The target was a DUF7344 domain-containing protein from Natrialbaceae.

Target sequence: MTATTNQPADVSDASDSESPTEETADLSLDDVFHILQTFRRREAIRYMLQAGDLVKMCDVAEHVAAKEHETTVNQLISDERQRVYISLYQSHLPKLDEAGIIDYDKPRGIVRPGECLEQCRQYLDSAPLETDDAKEDATGTSANDR

Starting minibinder sequence: MTKEEVIKMMKERMKDPYEEIKKNFGDPDSEEKFLRWYLEDLLESENLDNYSDEIKEEIREIYRELKANN

In silico complex, binder last:
């Protein structure tokens, strides 16, 4: 064991032993499909890919909400922002964090690119991974909150 | 757990995001409306599985009541 002699800044050695559990830099195809089935997760990832750096969680929420409601951030209403913010906070960002796609600092409301973020780009640039035509107005929410 | 105890628990769990929204967006309109959205999301997420069936049912009932009021 050469741990003390090879304390390099290079972490890629751990990734070369991919078969072990210590490597999460490579998303399995099943994880990718599961993660990318959700519109809000896809748009959060797109926002992170565009930013390429630390962002505020509230900015992610506004981007996602604006896309979901086909409007601009300035025209969003409070309900639209809150519902998306809550789902990102409670469900989606934690899941993206677990997958290594982002680093979510919940107490500070900050999101950073994770080691697996760039892997997602290829799946978002080609074709959406949405199932069939299960569009959002009938799926996620029982109603748009009339 | 009683319905009131579940409501209290949910309000405690939502406290941080509730305060963050107020800080960043100047919202929400009311704590009860925010709680409605919090429970709506919980009911659609895998996180609901962290609760017993009894508590899940209380969450559903609370949500129905909040939805009817808002």
């Amino acid at each position: 064991m050469t741990a003390t002699t090879n304390q390099p800044a290079d972490v890629s050695d751990a990734s070369d032993s991919e078969s072990p559990t210590e490597e999460t830099a490579d998303l399995s195809l099943d994880d990718v499909f599961h993660i990318l089935q959700t519109f809000r997760r896809r748009e959060a990832i797109r926002y992170m890919l565009q930013a390429g750096d630390l962002v505020k969680m509230c900015d992610v929420a506004e981007h996602v909400a604006a896309k979901e409601h086909e409007t601009t951030v300035n025209q969003l209403i409070s309900d639209e922002r809150q519902r998306v913010y809550i789902s990102l906070y409670q469900s989606h960002l934690p899941k993206l964090d677990e997958a290594g796609i982002i680093d979510y600092d919940k107490p500070r409301g900050i999101v950073r690119p994770g080691e697996c973020l760039e892997q997602c780009r290829q799946y978002l640039d080609s074709a959406p991974l949405e199932t069939d035509d299960a569009k959002e107005d009938a799926t996620g929410t029982s109603a748009n909150d009339r | 757990m009683t319905k009131e105890e579940v409501i209290k628990m949910m309000k405690e769990r939502m406290k941080d995001p509730y305060e963050e929204i107020k800080k960043n967006f100047g919202d929400p309109d009311s704590e009860e409306k925010f709680l409605r959205w919090y429970l709506e999301d919980l009911l659609e997420s895998e996180n609901l599985d962290n609760y017993s069936d009894e508590i899940k049912e209380e969450i559903r009932e609370i949500y129905r009541e909040l939805k009817a009021n808002n």

All structures and binding effects described here were computed, and none was measured.

## Mutant 1: positions 27 and 41

Binder aspartate 27 was swapped to serine and aspartate 41 to histidine. Asp27 had formed a salt bridge with the target's Arg81, while Asp41 had packed against target Ile86 and Ser87 and hydrogen-bonded to Gln90 and Ser91.

The mutant ranked far worse than the starting design, which remained the running best. No reliable complex emerged. Losing the salt bridge or crowding position 41 with a ring could each have been responsible.

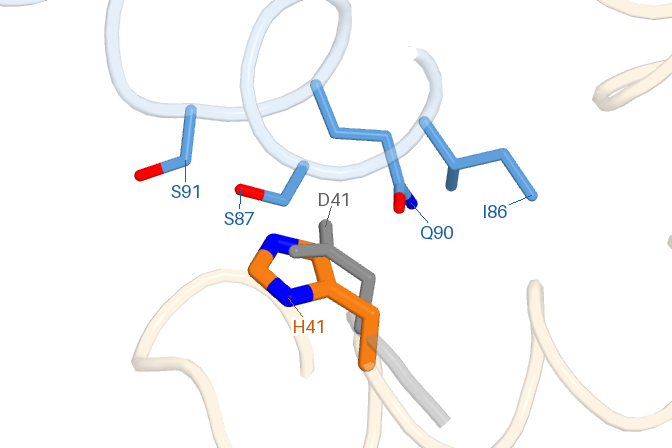
Aspartate 41 to histidine, with the old side chain in gray, the new one in orange, and target Ile86, Ser87, Gln90 and Ser91 in blue. In every panel, a dashed line is a polar contact in that particular model; the text counts only contacts that most of the models share.

## Mutant 2: positions 28, 34 and 41

Proline 28 became valine, phenylalanine 34 became asparagine, and aspartate 41 became glutamate. Pro28, in a loop, had no lasting target contact, whereas Phe34, in the second helix, had rested on target Gln82 and Ile86.

Predicted affinity decreased. Val28 reached target Gln82 and Glu41 hydrogen-bonded to Ser87 and Ser91, but Asn34 kept only Ile86, and the binder's Tyr38 lost a hydrogen bond to Gln90. Replacing a hydrophobic ring with a small amide was one plausible cost.

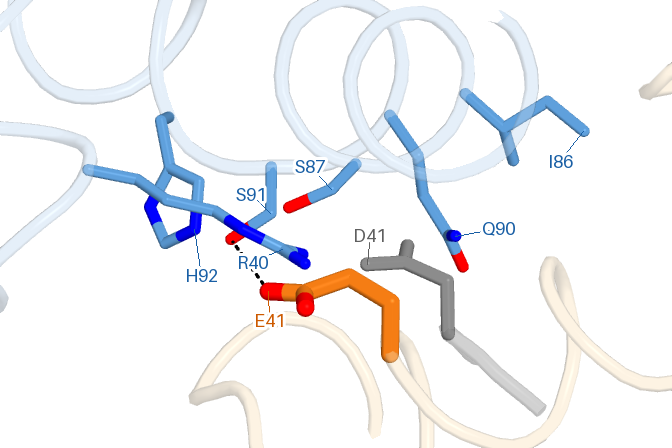
Aspartate 41 to glutamate, near target Ile86, Ser87, Gln90 and Ser91.

## Mutant 3: positions 28, 29 and 40

Proline 28 and aspartate 29 both became phenylalanine, and glutamate 40 became aspartate. Asp29 had sat near the target's similarly charged Asp79, and Glu40 had paired with its Arg83.

This was a much poorer predicted binder, with no dependable placement on the target. Two bulky rings may have disturbed the loop, or the shorter acid may have fallen short of the arginine.

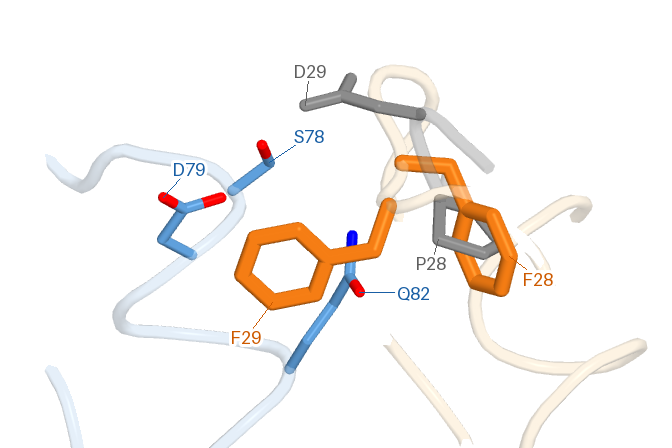
Aspartate 29 and proline 28 to phenylalanine, near target Ser78, Asp79 and Gln82.

## Mutant 4: position 47

Asparagine 47, in the third helix, was swapped to threonine. It had hydrogen-bonded to the backbone of target Gln90.

The ranking hardly moved, and the swap was not kept. Thr47 only grazed target Gln90 and Ser91, while the binder's Asp41 gained a hydrogen bond to Ser87. The original bond seemed dispensable or easily offset.

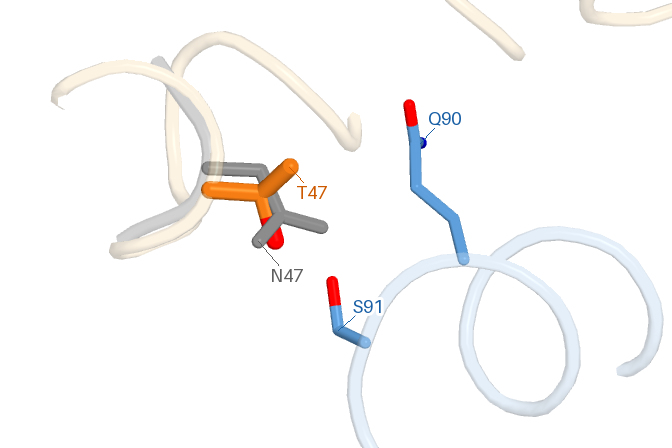
Asparagine 47 to threonine, beside target Gln90 and Ser91.

## Mutant 5: positions 34 and 40

Phenylalanine 34, which lay against target Gln82 and Ile86, became tryptophan. Glutamate 40, the partner of target Arg83, became asparagine.

The mutant was predicted to bind far more weakly, and its position on the target was uncertain. The larger ring may not have fitted, and a neutral amide could not form a salt bridge, but the two effects could not be separated.

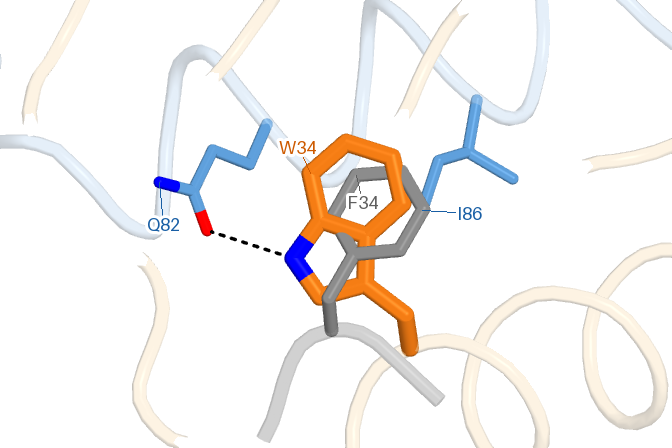
Phenylalanine 34 to tryptophan, near target Gln82 and Ile86.

## Mutant 6: position 38

Tyrosine 38, in the second helix, was swapped to tryptophan. It had packed on target Ile86 and Gln90, bonding to the latter through both side chain and backbone.

Predicted affinity increased, and this became the running best. Trp38 gave up the side-chain hydrogen bond but kept the other contacts and added target Tyr89. Covering more of this hydrophobic patch was apparently worth more than the hydroxyl group.

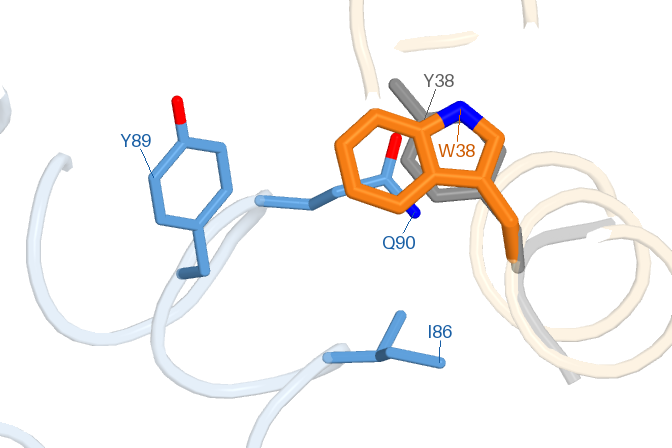
Tyrosine 38 to tryptophan, against target Ile86, Tyr89 and Gln90.

## Mutant 7: positions 25 and 33

Phenylalanine 25 became glycine and lysine 33 became glutamate. From the first helix, Phe25 had covered target Cys58, Glu62 and Arg81, while Lys33 had formed a salt bridge with Asp79.

The mutant ranked worse than the running best. Neither new residue stayed in contact with the target. Glycine had no side chain to pack and glutamate carried the same charge as Asp79, so both probably had a cost.

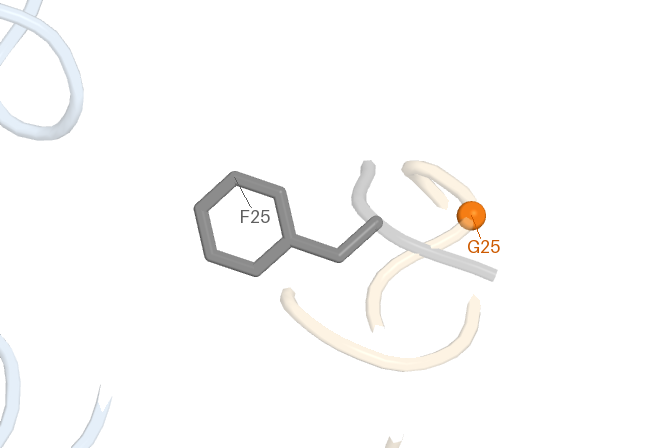
Phenylalanine 25 to glycine, with the old binder overlaid on the new pose and no target residue near enough to draw.

## Mutant 8: position 45

Serine 45, a loop residue that just brushed target Ser91, was swapped to leucine.

The result was a poorer predicted binder. Leu45 packed on target Ser91 and His92, but the binder's Glu46 lost its salt bridge to Lys95, and its Asp41 traded Ile86 and Gln90 contacts for bonds to Arg83 and Ser87. The added bulk may have displaced its neighbors.

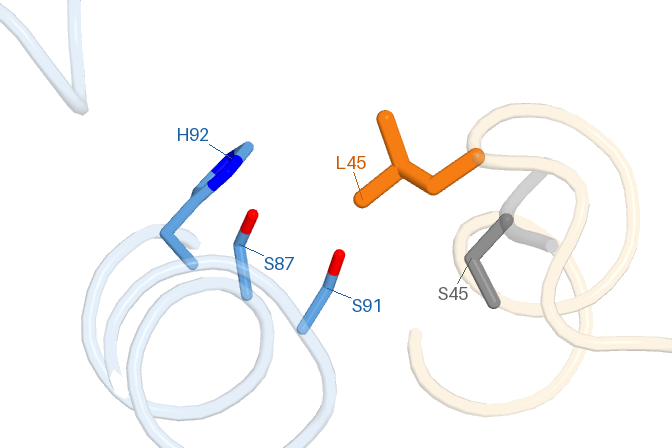
Serine 45 to leucine, near target Ser87, Ser91 and His92.

## Mutant 9: position 41

Aspartate 41 was swapped to lysine, changing the residue that hydrogen-bonded to target Gln90 and Ser91.

Binding was predicted to weaken. Lys41 packed along target Ile86, Ser87 and Gln90 but made neither hydrogen bond, and it lay close to the target's Arg40. Repulsion between the positive charges likely added to the loss.

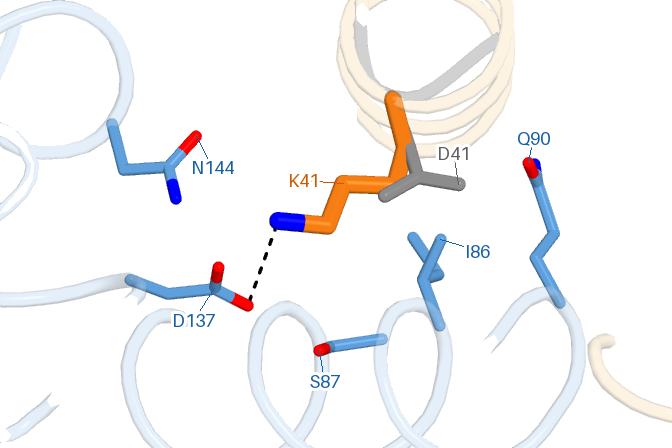
Aspartate 41 to lysine, with the old binder overlaid on the new pose, near target Ile86, Ser87 and Gln90.

## Mutant 10: positions 28 and 41

Proline 28, which lay clear of the target, became valine. Aspartate 41, set against target Ile86, Ser87, Gln90 and Ser91, became serine.

This mutant ranked better, and both swaps were carried forward. Val28 made no lasting contact. Ser41 packed on target Ser87 and kept the hydrogen bond to Gln90, and the backbone of binder Leu42 now bonded to Gln90 too. A small, neutral side chain may have sat more comfortably here, although an indirect contribution from valine remained possible.

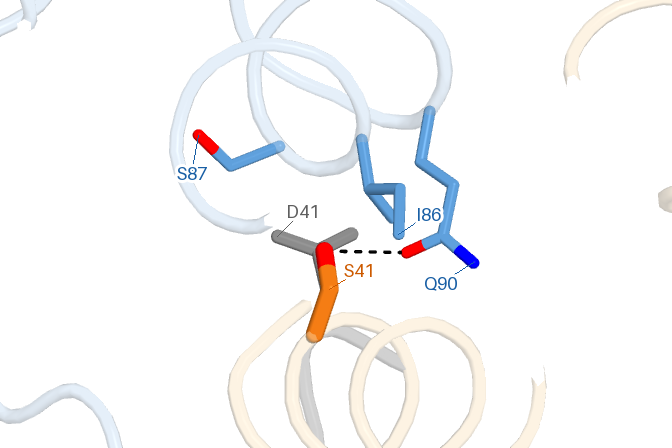
Aspartate 41 to serine, with the old binder overlaid on the new pose, beside target Ile86, Ser87 and Gln90.

## Mutant 11: positions 20 and 21

In the first helix, glutamate 20 became alanine and isoleucine 21 became proline. Glu20 had skimmed target Cys58 and Tyr85, and Ile21 had packed on Gln82 and Tyr85.

Predicted affinity fell sharply. Ala20 only grazed target Tyr85, while Pro21 kept Tyr85 but lost Gln82. Proline cannot donate the backbone hydrogen bond a helix needs, which made it the likelier cause.

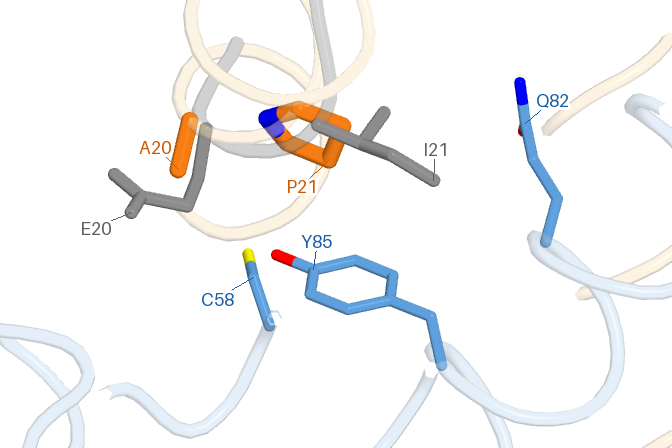
Isoleucine 21 to proline and glutamate 20 to alanine, near target Cys58, Gln82 and Tyr85.

## Mutant 12: positions 20, 24 and 44

Glutamate 20 became methionine, asparagine 24 became aspartate, and glutamate 44 became asparagine. Glu20 had made only glancing contacts, Asn24 had rested on target Cys58, and Glu44 had no steady partner.

The mutant was predicted to bind more tightly and became the running best. Met20 packed on target Tyr89, and Asp24 kept Cys58 while adding a hydrogen bond to Tyr85, which the binder's Pro17 no longer packed against. Asn44 stayed off the target. A flexible hydrophobic chain suited one tyrosine's ring and a carboxylate the other's hydroxyl, so either could have helped.

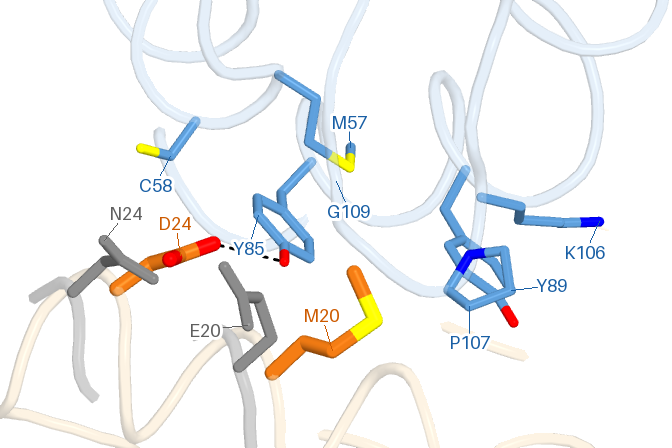
Glutamate 20 to methionine and asparagine 24 to aspartate, near target Cys58, Tyr85 and Tyr89.

## Mutant 13: positions 21, 41 and 46

Isoleucine 21 became leucine, serine 41 returned to aspartate, and glutamate 46 became arginine. Ile21 had touched target Gln82 and Tyr85, Ser41 had touched Ser87 and Gln90, and Glu46 had bonded to His34 and Lys95.

The mutant ranked worse. Leu21 kept the same partners and Asp41 still bonded to target Gln90, but binder Leu42 lost its backbone bond and Arg46 held on to nothing. Placing a positive charge opposite target Lys95 probably contributed.

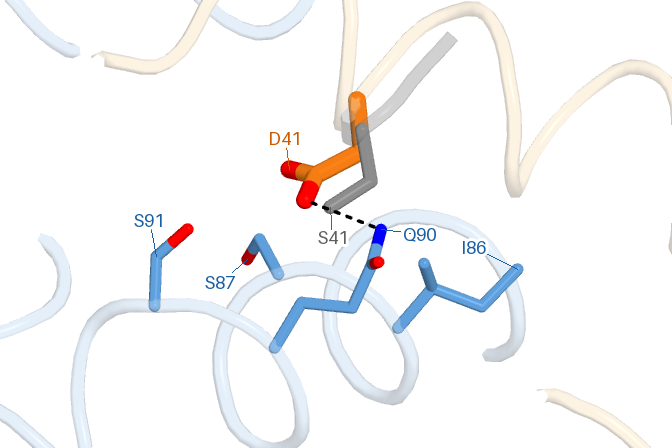
Serine 41 to aspartate, beside target Ile86, Ser87, Gln90 and Ser91.

## Mutant 14: position 45

Serine 45, in light contact with target Gln90 and Ser91, was swapped to arginine.

Predicted affinity decreased, although Arg45 packed on target Ser91 and binder Leu42 packed on Gln90. The contacts did not explain the drop. Taken with the leucine result, it suggested that this loop position preferred a small residue.

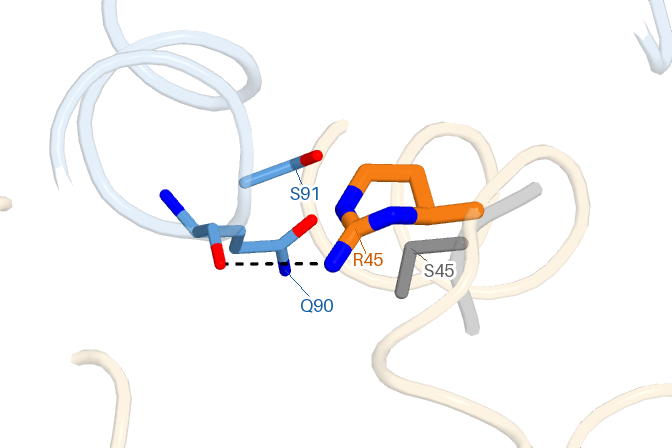
Serine 45 to arginine, beside target Gln90 and Ser91.

## Mutant 15: positions 17 and 37

Proline 17 became valine and tryptophan 37 became phenylalanine. Pro17 had packed on target Tyr89, and Trp37 had spanned Asp79, Gln82, Arg83 and Ile86.

Predicted binding was about level, and neither swap was kept. Val17 added target Tyr85, while Phe37 kept every partner except Ile86. The smaller ring seemed to cover enough of this surface.

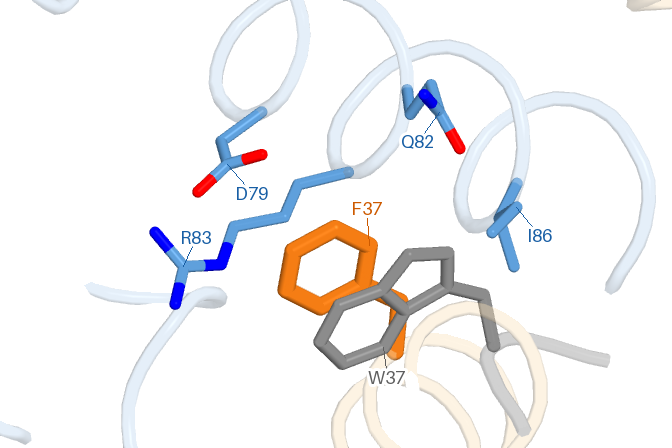
Tryptophan 37 to phenylalanine, against target Asp79, Gln82, Arg83 and Ile86.

## Mutant 16: position 17

Proline 17, resting on target Tyr89, was swapped to valine on its own.

The mutant ranked about the same and was set aside. Val17 again touched both target tyrosines, but binder Trp38 lost Ile86 and binder Asp29 lost its bond to Ser78. Gains and losses may have cancelled. This also implied that Phe37 had been roughly neutral.

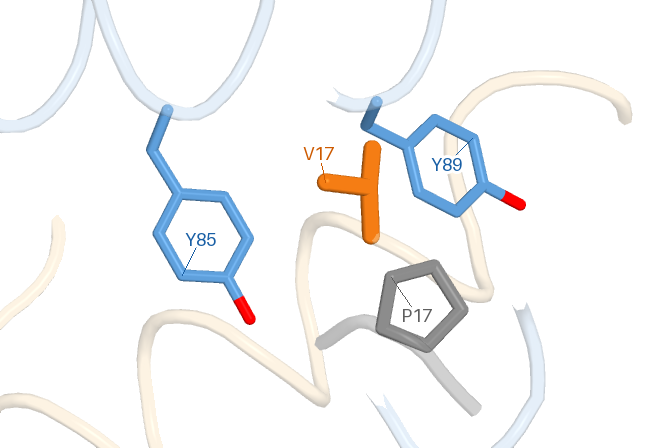
Proline 17 to valine, beside target Tyr85 and Tyr89.

## Mutant 17: positions 25, 40 and 41

Phenylalanine 25 became methionine, glutamate 40 became glutamine, and serine 41 became proline. Phe25 had covered target Cys58, Glu62, Arg81 and Tyr85, Glu40 had paired with Arg83, and Ser41 had bonded to Gln90.

This was a far poorer predicted binder. Met25 lost target Glu62, and Gln40 and Pro41 barely reached the target. The missing salt bridge and a proline within the second helix were both likely costs.

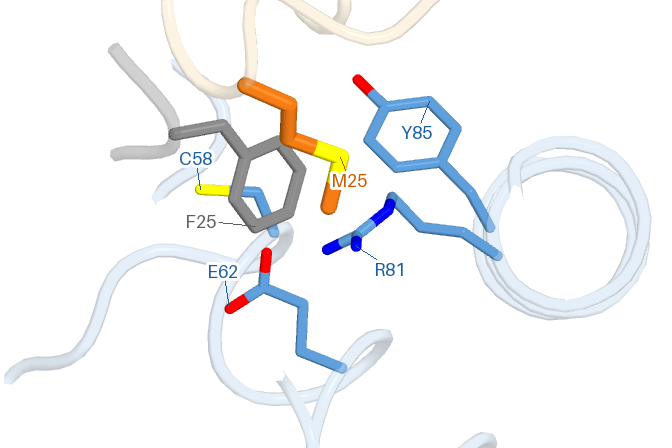
Phenylalanine 25 to methionine, near target Cys58, Glu62, Arg81 and Tyr85.

## Mutant 18: position 29

Aspartate 29 was swapped to serine. It had hydrogen-bonded to target Ser78 and Gln82 while lying near the negative Asp79.

Predicted affinity was essentially unchanged, so the running best stood. Ser29 bonded to target Gln82 through side chain and backbone. Relief from charge repulsion may have balanced the lost Ser78 bond.

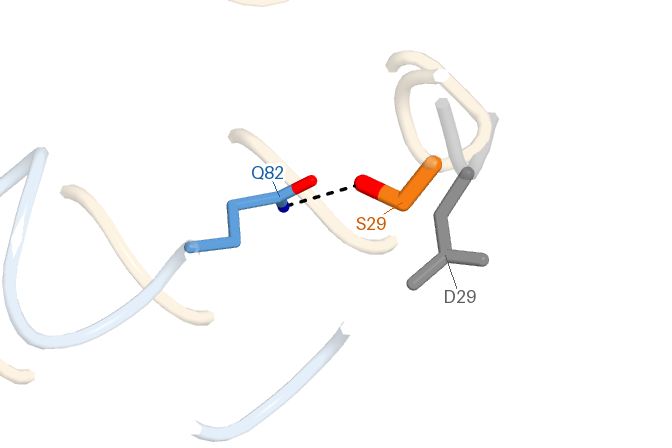
Aspartate 29 to serine, with the old binder overlaid on the new pose, beside target Gln82.

## The resulting design

Mutant 12 was the best overall, ranking far better than the start with a confidently predicted interface. It carried Met20, Asp24, Val28, Trp38, Ser41 and Asn44.

Final sequence: MTKEEVIKMMKERMKDPYEMIKKDFGDVDSEEKFLRWWLESLLNSENLDNYSDEIKEEIREIYRELKANN

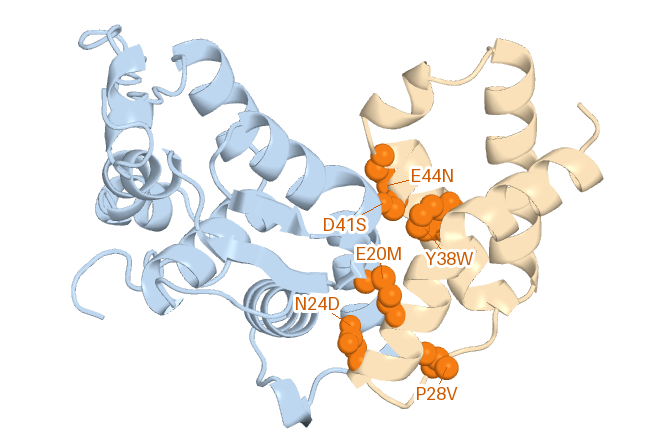
The final complex, with the target in pale blue, the binder in pale orange, and side chains differing from the start as orange spheres.

The predictions favored hydrophobic and aromatic cover for the target's helical surface from Gln82 to Gln90, supplied by binder Ile21, Phe25, Phe34, Trp38 and an aromatic ring at 37. Tryptophan at 38 was the only gain traced to a single swap. Methionine at 20 and aspartate at 24, facing target Tyr89 and Tyr85, were favored as part of a group, as was a small polar serine at 41 facing Gln90.

Around this core, the favored designs kept complementary charges: binder Asp27, Glu40 and Glu46 opposite target Arg81, Arg83 and Lys95, and binder Lys33 opposite target Asp79. Every mutant that changed one of these ranked worse, though always alongside other swaps. Binder positions 17, 29 and 47 tolerated modest changes. The predictions argued against lysine at 41 and bulk at 45 and, less directly, against removing the rings at 25 and 34 or putting proline in the helices at 21 and 41.